# Substitutions in a minibinder against a polysaccharide deacetylase family protein

The target is a polysaccharide deacetylase family protein from Enterobacterales.

Target sequence: MKRIHLSFDDGPHPVNTLQILETLKEYNIKATFFVLGERVKNYGSIVEEIIAEGHRVGNHTYDHKDLTTLSEQEITDEIRTTEKLIAQHAPVDHIIRPPYGSRNTKVNNGACNLNCVSACF

Starting binder sequence: RSAASRRILRVELAFIRRALRKGSAPTASVEFDDGRVIVIDPAMSRAEKRRSLDLIQAEADAPQ

All structures and effects on binding described here are computed, not measured, and reflect how a structure prediction model judges each interface.

## Design 1: Arg7Gln, Ser24Thr, Ala62Arg, Gln64Val

The starting binder, our first template, receives glutamine in place of Arg7, threonine in place of Ser24, arginine in place of Ala62 and valine in place of Gln64. Predicted affinity falls, and the template is kept.

The binder shifts, losing the backbone hydrogen bond from loop position 24 to target Asn16 and the packing of position 64 against target Met1. Arg62 gains a backbone hydrogen bond to target Arg3 but brings two positive charges together. Any of these changes could contribute.

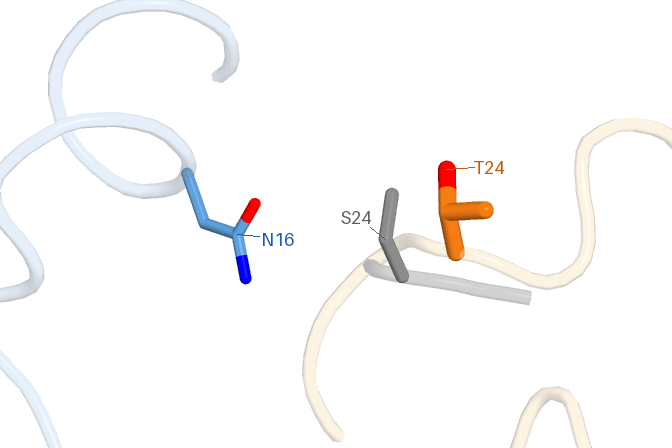
Threonine in place of Ser24 near target Asn16, with the old side chain gray, the new one orange and target residues blue. Each close-up shows one of several predicted models, with close polar atoms joined by dashes; the text follows the consensus of the predictions, so the two can differ.

## Design 2: Glu31Asp

Aspartate in place of Glu31 is expected to reduce affinity and is not adopted.

This strand position still pairs with target His5 through the backbone. However, the binder shifts, separating Ser24 from target Asn16 and Val30 from target Ile4. Shortening a side chain can apparently disturb distant contacts even when its charge is preserved.

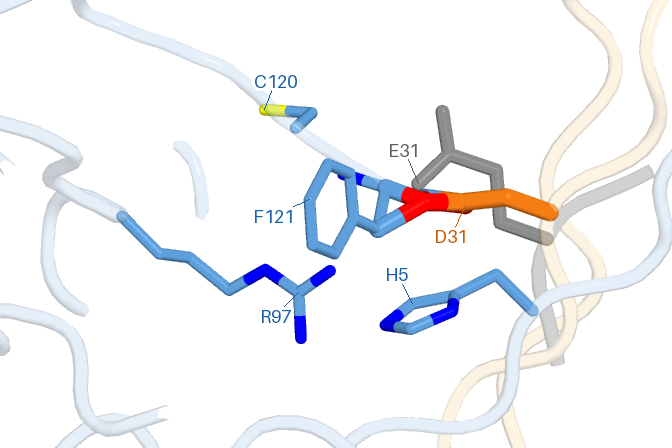
Aspartate in place of Glu31, with target His5, Arg97, Cys120 and Phe121.

## Design 3: Ala62Ser

With serine in place of Ala62, predicted affinity is essentially unchanged, so the template stays.

The alanine, in the binder's tail, has no lasting target contact, whereas serine hydrogen bonds to target Lys2. An exposed bond like this may gain little over bonding to water.

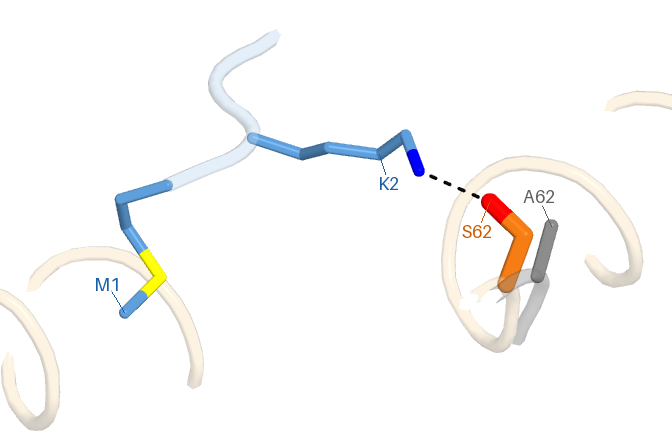
Serine in place of Ala62, beside target Met1 and Lys2.

## Design 4: Arg6Leu, Arg7Lys, Phe15Gln, Thr27Val

This design has leucine in place of Arg6, lysine in place of Arg7, glutamine in place of Phe15 and valine in place of Thr27. Predicted affinity drops, no reliable binding arrangement emerges, and the template stands.

In the template, Phe15 reaches from the first helix to target Leu6, Phe8, Thr23, Leu24, Tyr27 and Ile29. Polar glutamine is a poor match for this largely hydrophobic patch, making it the leading suspect among the substitutions.

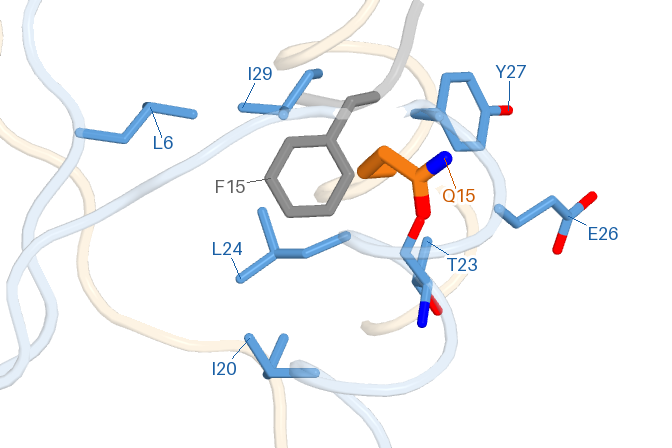
Glutamine in place of Phe15, overlaid on the template's pose, with target residues including Leu6, Leu24, Tyr27 and Ile29.

## Design 5: Leu53Ile

Isoleucine in place of Leu53 is expected to enhance affinity, and this design becomes the template.

Neither residue makes a steady target contact from its place in the second helix, so the contacts do not explain the gain. An effect on the binder's own packing is possible.

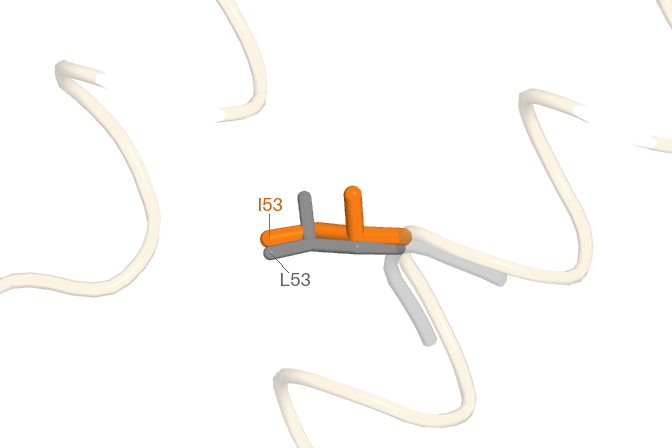
Isoleucine in place of Leu53, with no target residue near enough to show.

## Design 6: Ala4Pro, Ala60Leu

Proline in place of Ala4 and leucine in place of Ala60 together lower predicted affinity. Neither is retained.

Position 4 stays clear of the target, and position 60 loses its faint contact with target Lys2. Although binder Ser5 and Arg7 gain contacts, Glu12 leaves target Ile4 and Ile29, and Phe15 leaves target Leu6. Proline, which lacks a backbone NH, may alter how the first helix sits.

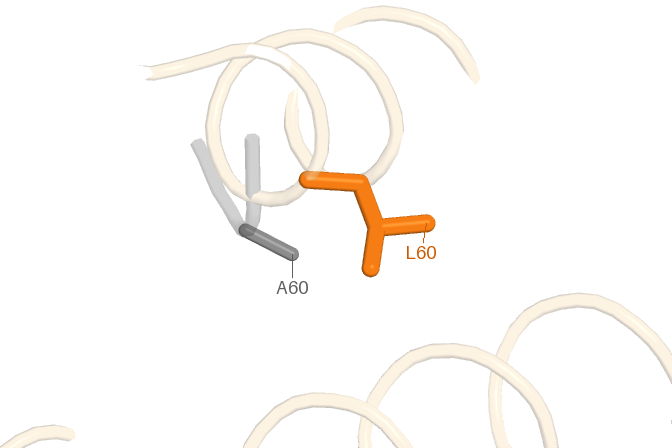
Leucine in place of Ala60, with the old binder overlaid on the new pose and no target residue close enough to draw.

## Design 7: Phe15Leu, Arg18Val, Ala28Lys, Asp33Glu

Here the binder takes leucine in place of Phe15, valine in place of Arg18, lysine in place of Ala28 and glutamate in place of Asp33. Predicted affinity falls sharply, with no dependable placement on the target, and the template remains.

Each substitution alters an existing contact. Leucine offers the hydrophobic patch less surface than phenylalanine, valine cannot reproduce Arg18's salt bridge to target Glu26, lysine puts charge where alanine meets target Phe8, and glutamate lengthens a residue fitted against target Arg3. Their effects cannot be separated.

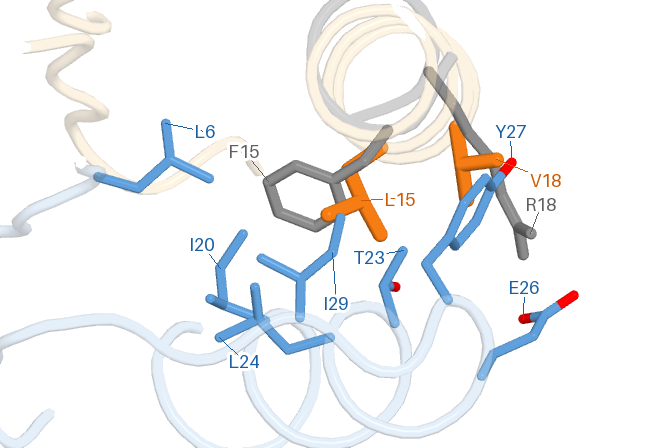
Leucine in place of Phe15 and valine in place of Arg18, overlaid on the template's pose near target Leu6, Glu26, Tyr27 and their neighbors.

## Design 8: Phe32Asp

Aspartate in place of Phe32 is expected to reduce affinity greatly, and it is discarded.

The phenylalanine rests against target Ile4 from the binder's pairing strand. Without it, the complex cannot be modelled with confidence, suggesting that this site needs nonpolar cover that a small, charged side chain cannot supply.

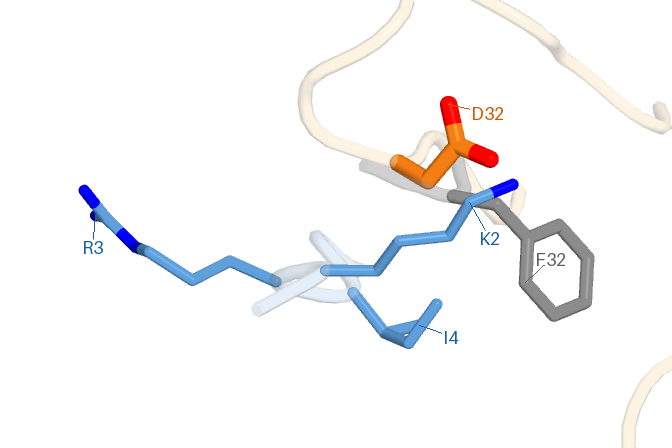
Aspartate in place of Phe32, with target Lys2, Arg3 and Ile4.

## Design 9: Asp33Tyr

With tyrosine in place of Asp33, predicted affinity falls steeply. The template keeps its aspartate.

Backbone pairing with target Arg3 survives, but an additional hydrogen bond to that residue's backbone disappears, as does packing against it. A short, acidic side chain seems to suit this loop position much better than a bulky ring.

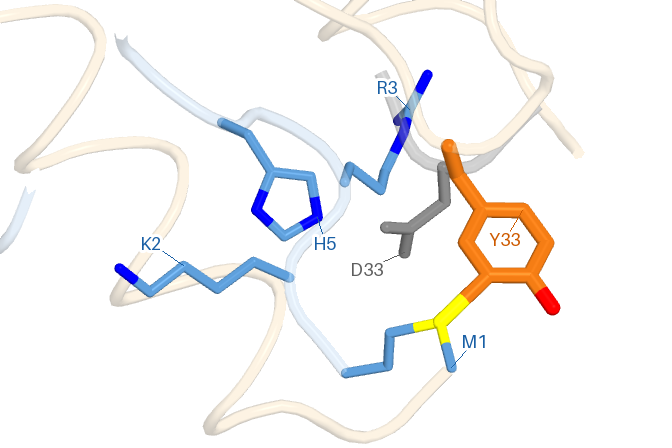
Tyrosine in place of Asp33, with target Met1, Lys2, Arg3 and His5.

## Design 10: Ile8Arg, Ser29His

Arginine in place of Ile8 comes with histidine in place of Ser29. Predicted affinity rises, and both enter the template.

His29 preserves the backbone pairing with target Ser7, adds a hydrogen bond to target Asp9, and packs against target Arg97 and Phe121. Arg8 replaces a residue with no steady contact and sits near the like charge of target Arg3, while binder Glu12 loses target Ile4. Histidine is the likelier contributor, though it is not tested alone.

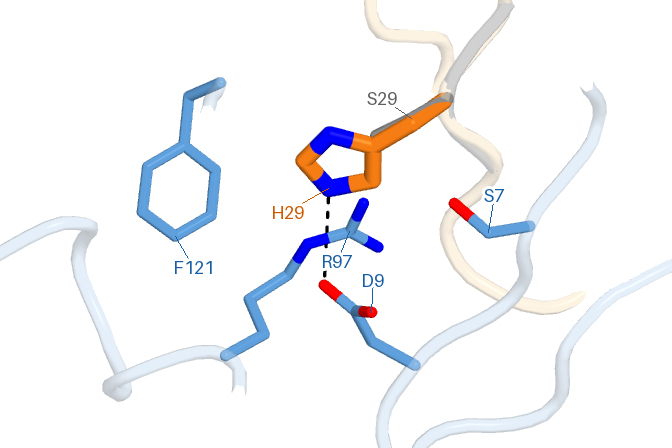
Histidine in place of Ser29, with target Ser7, Asp9, Arg97 and Phe121.

## Design 11: Leu9Val

Valine in place of Leu9 leaves predicted affinity about level and is not carried forward.

The shorter helix residue still touches target Met1 but no longer reaches Ile4. Meanwhile, binder Ala60 gains a backbone hydrogen bond with target Lys2, which may offset the loss.

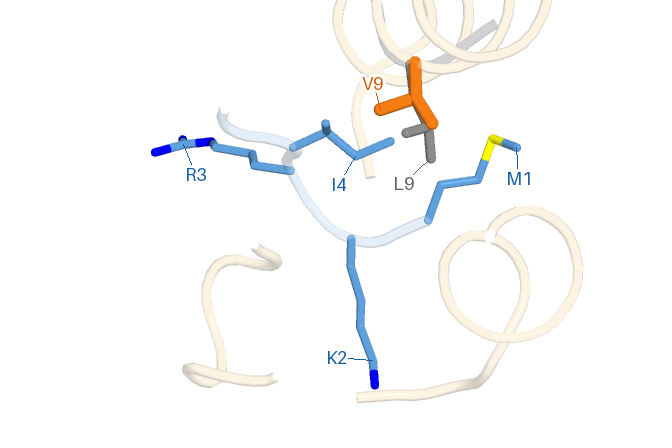
Valine in place of Leu9, beside target Met1, Lys2, Arg3 and Ile4.

## Design 12: Ser24Gly

Glycine in place of Ser24 is expected to reduce affinity, so the template is unchanged.

The backbone hydrogen bond to target Asn16 persists, but serine's bond to target Gln19 is gone, and binder Leu20 loses contact with target Phe8. In this template, the serine may help steady the loop.

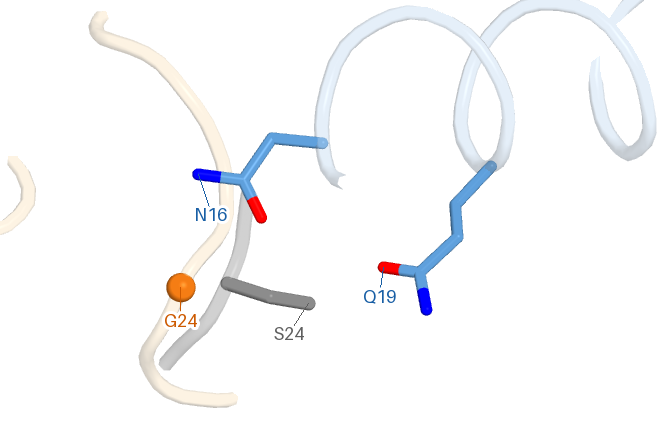
Glycine in place of Ser24, with target Asn16 and Gln19.

## Design 13: Arg6Pro, Leu9Val, Glu31Asn, Asp34Met

This design combines proline in place of Arg6, valine in place of Leu9, asparagine in place of Glu31 and methionine in place of Asp34. Predicted affinity plunges, the binder's position becomes uncertain, and all are dropped.

Valine alone has little effect, which directs suspicion to the others. Proline could disrupt the helix where Arg6 meets target Met1, asparagine shortens the strand residue opposite target His5, and methionine removes a negative charge beside target Lys2.

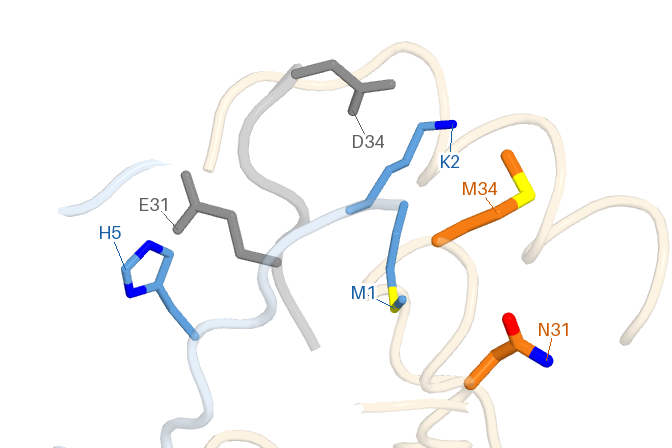
Asparagine in place of Glu31 and methionine in place of Asp34, overlaid on the template's pose with target Met1, Lys2 and His5.

## Design 14: Ser5Asp, Lys22Gln, Ser24Gly, Ala28Ile

The binder now receives aspartate in place of Ser5, glutamine in place of Lys22, glycine in place of Ser24 and isoleucine in place of Ala28. The combination is expected to enhance affinity and becomes the template.

Where serine only grazes target Met1, Asp5 packs against it and forms a salt bridge with target Arg3. Gln22 gains contact with target Gln19 and a hydrogen bond to target Thr23, while Ile28 presents a larger hydrophobic side chain to target Phe8. Glycine again gives up serine's bond to target Gln19, but binder Gly23 now bonds there through the backbone. Since glycine alone is unfavorable, its companions probably compensate for it.

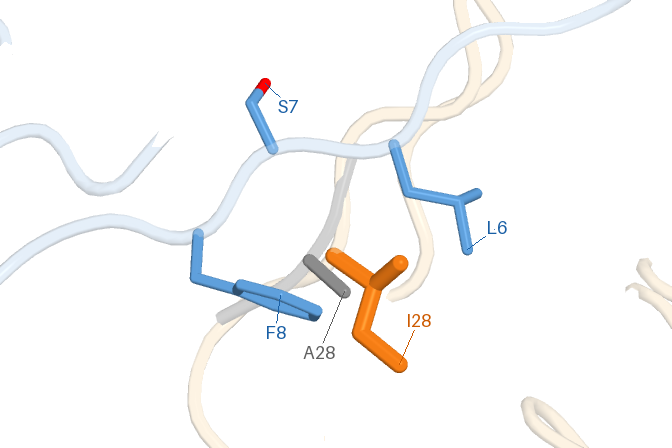
Isoleucine in place of Ala28, with target Leu6, Ser7 and Phe8.

## Design 15: Asp5Glu, Ile28Trp, Phe32Glu, Pro63Trp

Glutamate in place of Asp5, tryptophan in place of Ile28, glutamate in place of Phe32 and tryptophan in place of Pro63 are introduced together. Predicted affinity falls heavily, no trustworthy pose is found, and the template holds.

Glu32 puts an acid where phenylalanine packs against target Lys2 and Ile4, echoing design 8. Trp28 may also be too large for the space beside target Phe8.

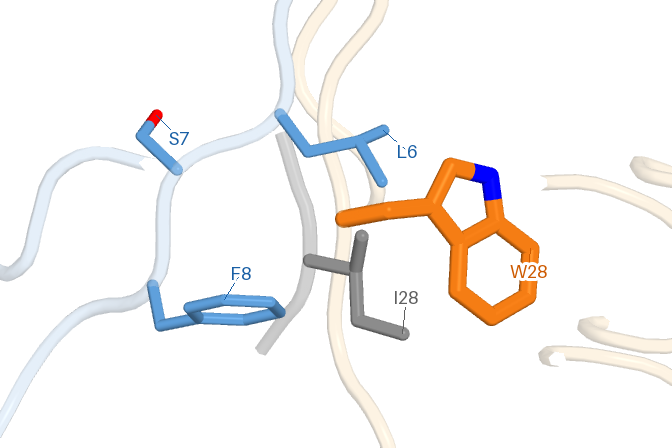
Tryptophan in place of Ile28, overlaid on the template's pose with target Leu6, Ser7 and Phe8.

## Design 16: Ile16Asp, Ala60Met

Aspartate in place of Ile16, paired with methionine in place of Ala60, is expected to reduce affinity severely. Both are set aside.

Position 16 loses its hydrophobic contact with target Leu6, a poor partner for a carboxylate. Position 60 loses its backbone bond to target Lys2, and the salt bridge from binder Asp5 to target Arg3 also breaks. Either substitution could be responsible.

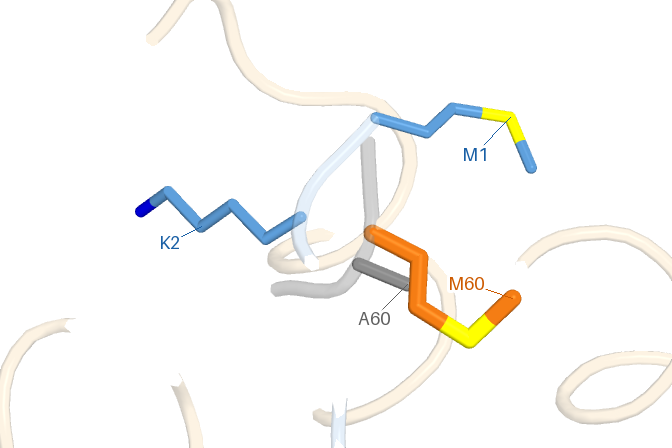
Methionine in place of Ala60 near target Met1 and Lys2, with the old binder overlaid on the new pose.

## Design 17: Asp5Met, Gln22Lys

With methionine in place of Asp5 and lysine in place of Gln22, predicted affinity declines, and the template is retained.

Lysine makes the same contacts as glutamine with target Gln19 and Thr23. Methionine still packs against target Met1 but cannot form the salt bridge to Arg3, so the missing negative charge is the more plausible cause.

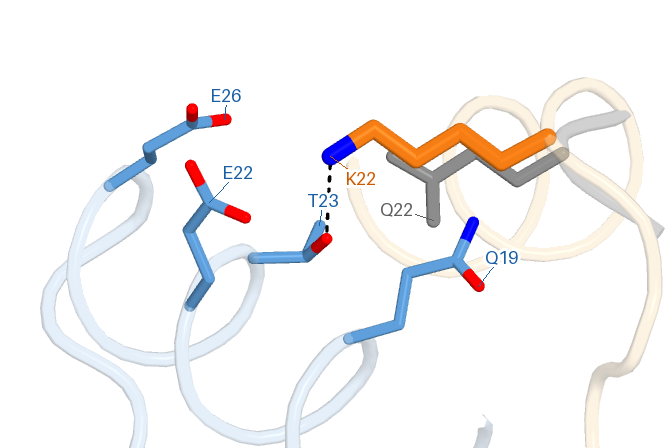
Lysine in place of Gln22, with target Gln19, Glu22, Thr23 and Glu26.

## Design 18: Glu12Leu, Val30Lys, Phe32Glu, Asp61Glu

This design carries leucine in place of Glu12, lysine in place of Val30, glutamate in place of Phe32 and glutamate in place of Asp61. Predicted affinity is far lower, and none is kept.

Glu32 gains a salt bridge to target Lys2 but loses Ile4, and Lys30 loses target Leu6. Leu12 trades target Ile29 for Leu6, while binder Asp5 loses its salt bridge. The new ion pair appears insufficient to make up for charging the strand's hydrophobic face.

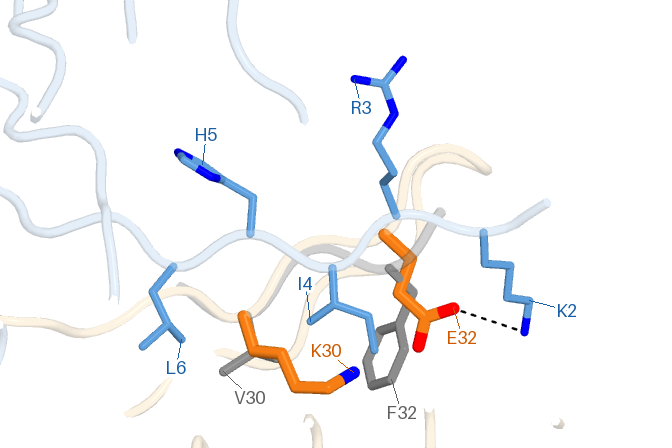
Lysine in place of Val30 and glutamate in place of Phe32, with target Lys2, Arg3, Ile4, His5 and Leu6.

## Design 19: Ala62Lys

Lysine in place of Ala62 makes little difference to predicted affinity, and the template stays.

Alanine only brushes target Lys2, lysine likewise brushes Met1 and Lys2, and binder Leu9 loses target Ile4. As with serine earlier, this tail position seems tolerant.

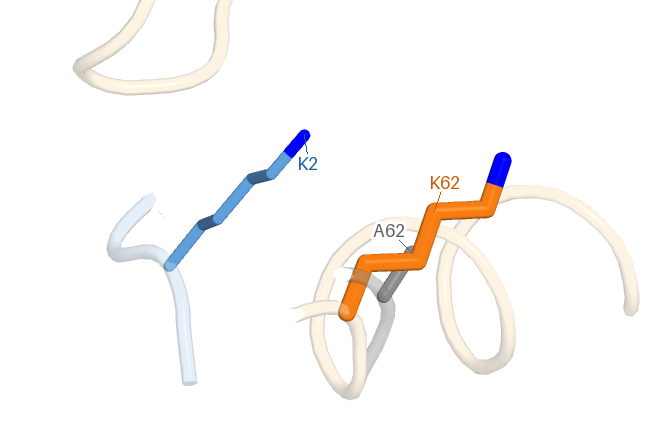
Lysine in place of Ala62, near target Lys2.

## The final binder

The best overall is design 14, which includes the substitutions from designs 5 and 10. Its interface is confidently modelled, and its predicted affinity is far above that of the starting binder.

Final sequence: RSAADRRRLRVELAFIRRALRQGGAPTIHVEFDDGRVIVIDPAMSRAEKRRSIDLIQAEADAPQ

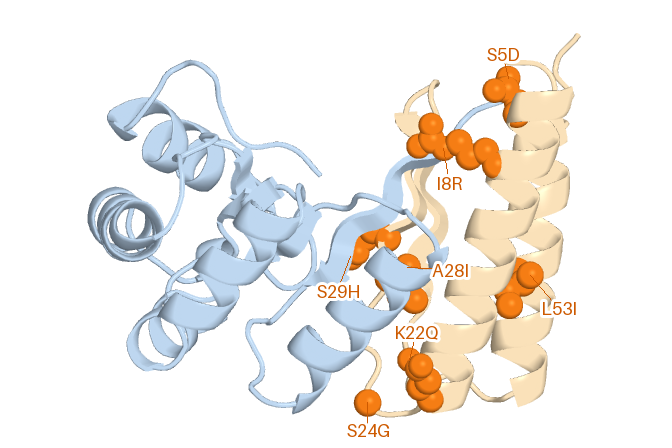
The final complex, with the target pale blue, the binder pale orange and side chains that differ from the start shown as orange spheres.

## What this target wants from a binder

The predictions favor a binder strand that pairs with the target's backbone at Arg3, His5 and Ser7, beside a hydrophobic surface. Binder Phe32 and Val30 cover target Ile4, Ile16 and Val30 meet target Leu6, and Pro26 and Ile28 meet target Phe8. The aromatic Phe15 spans the patch between the target's strand and helix. Of these positions, only 32 is tested alone.

Around that core, the predictions favor acidic binder residues near target Lys2 and Arg3, especially Asp33 and probably Asp5, along with glutamate over aspartate at position 31. Binder His29 against target Arg97 and Arg18 against target Glu26 supply further polar contacts, although their individual value is uncertain.

Avoid charged or polar replacements in the hydrophobic core, a bulky ring at binder position 33 and, more tentatively, proline in the first helix. Changes at tail position 62 offer little predicted gain.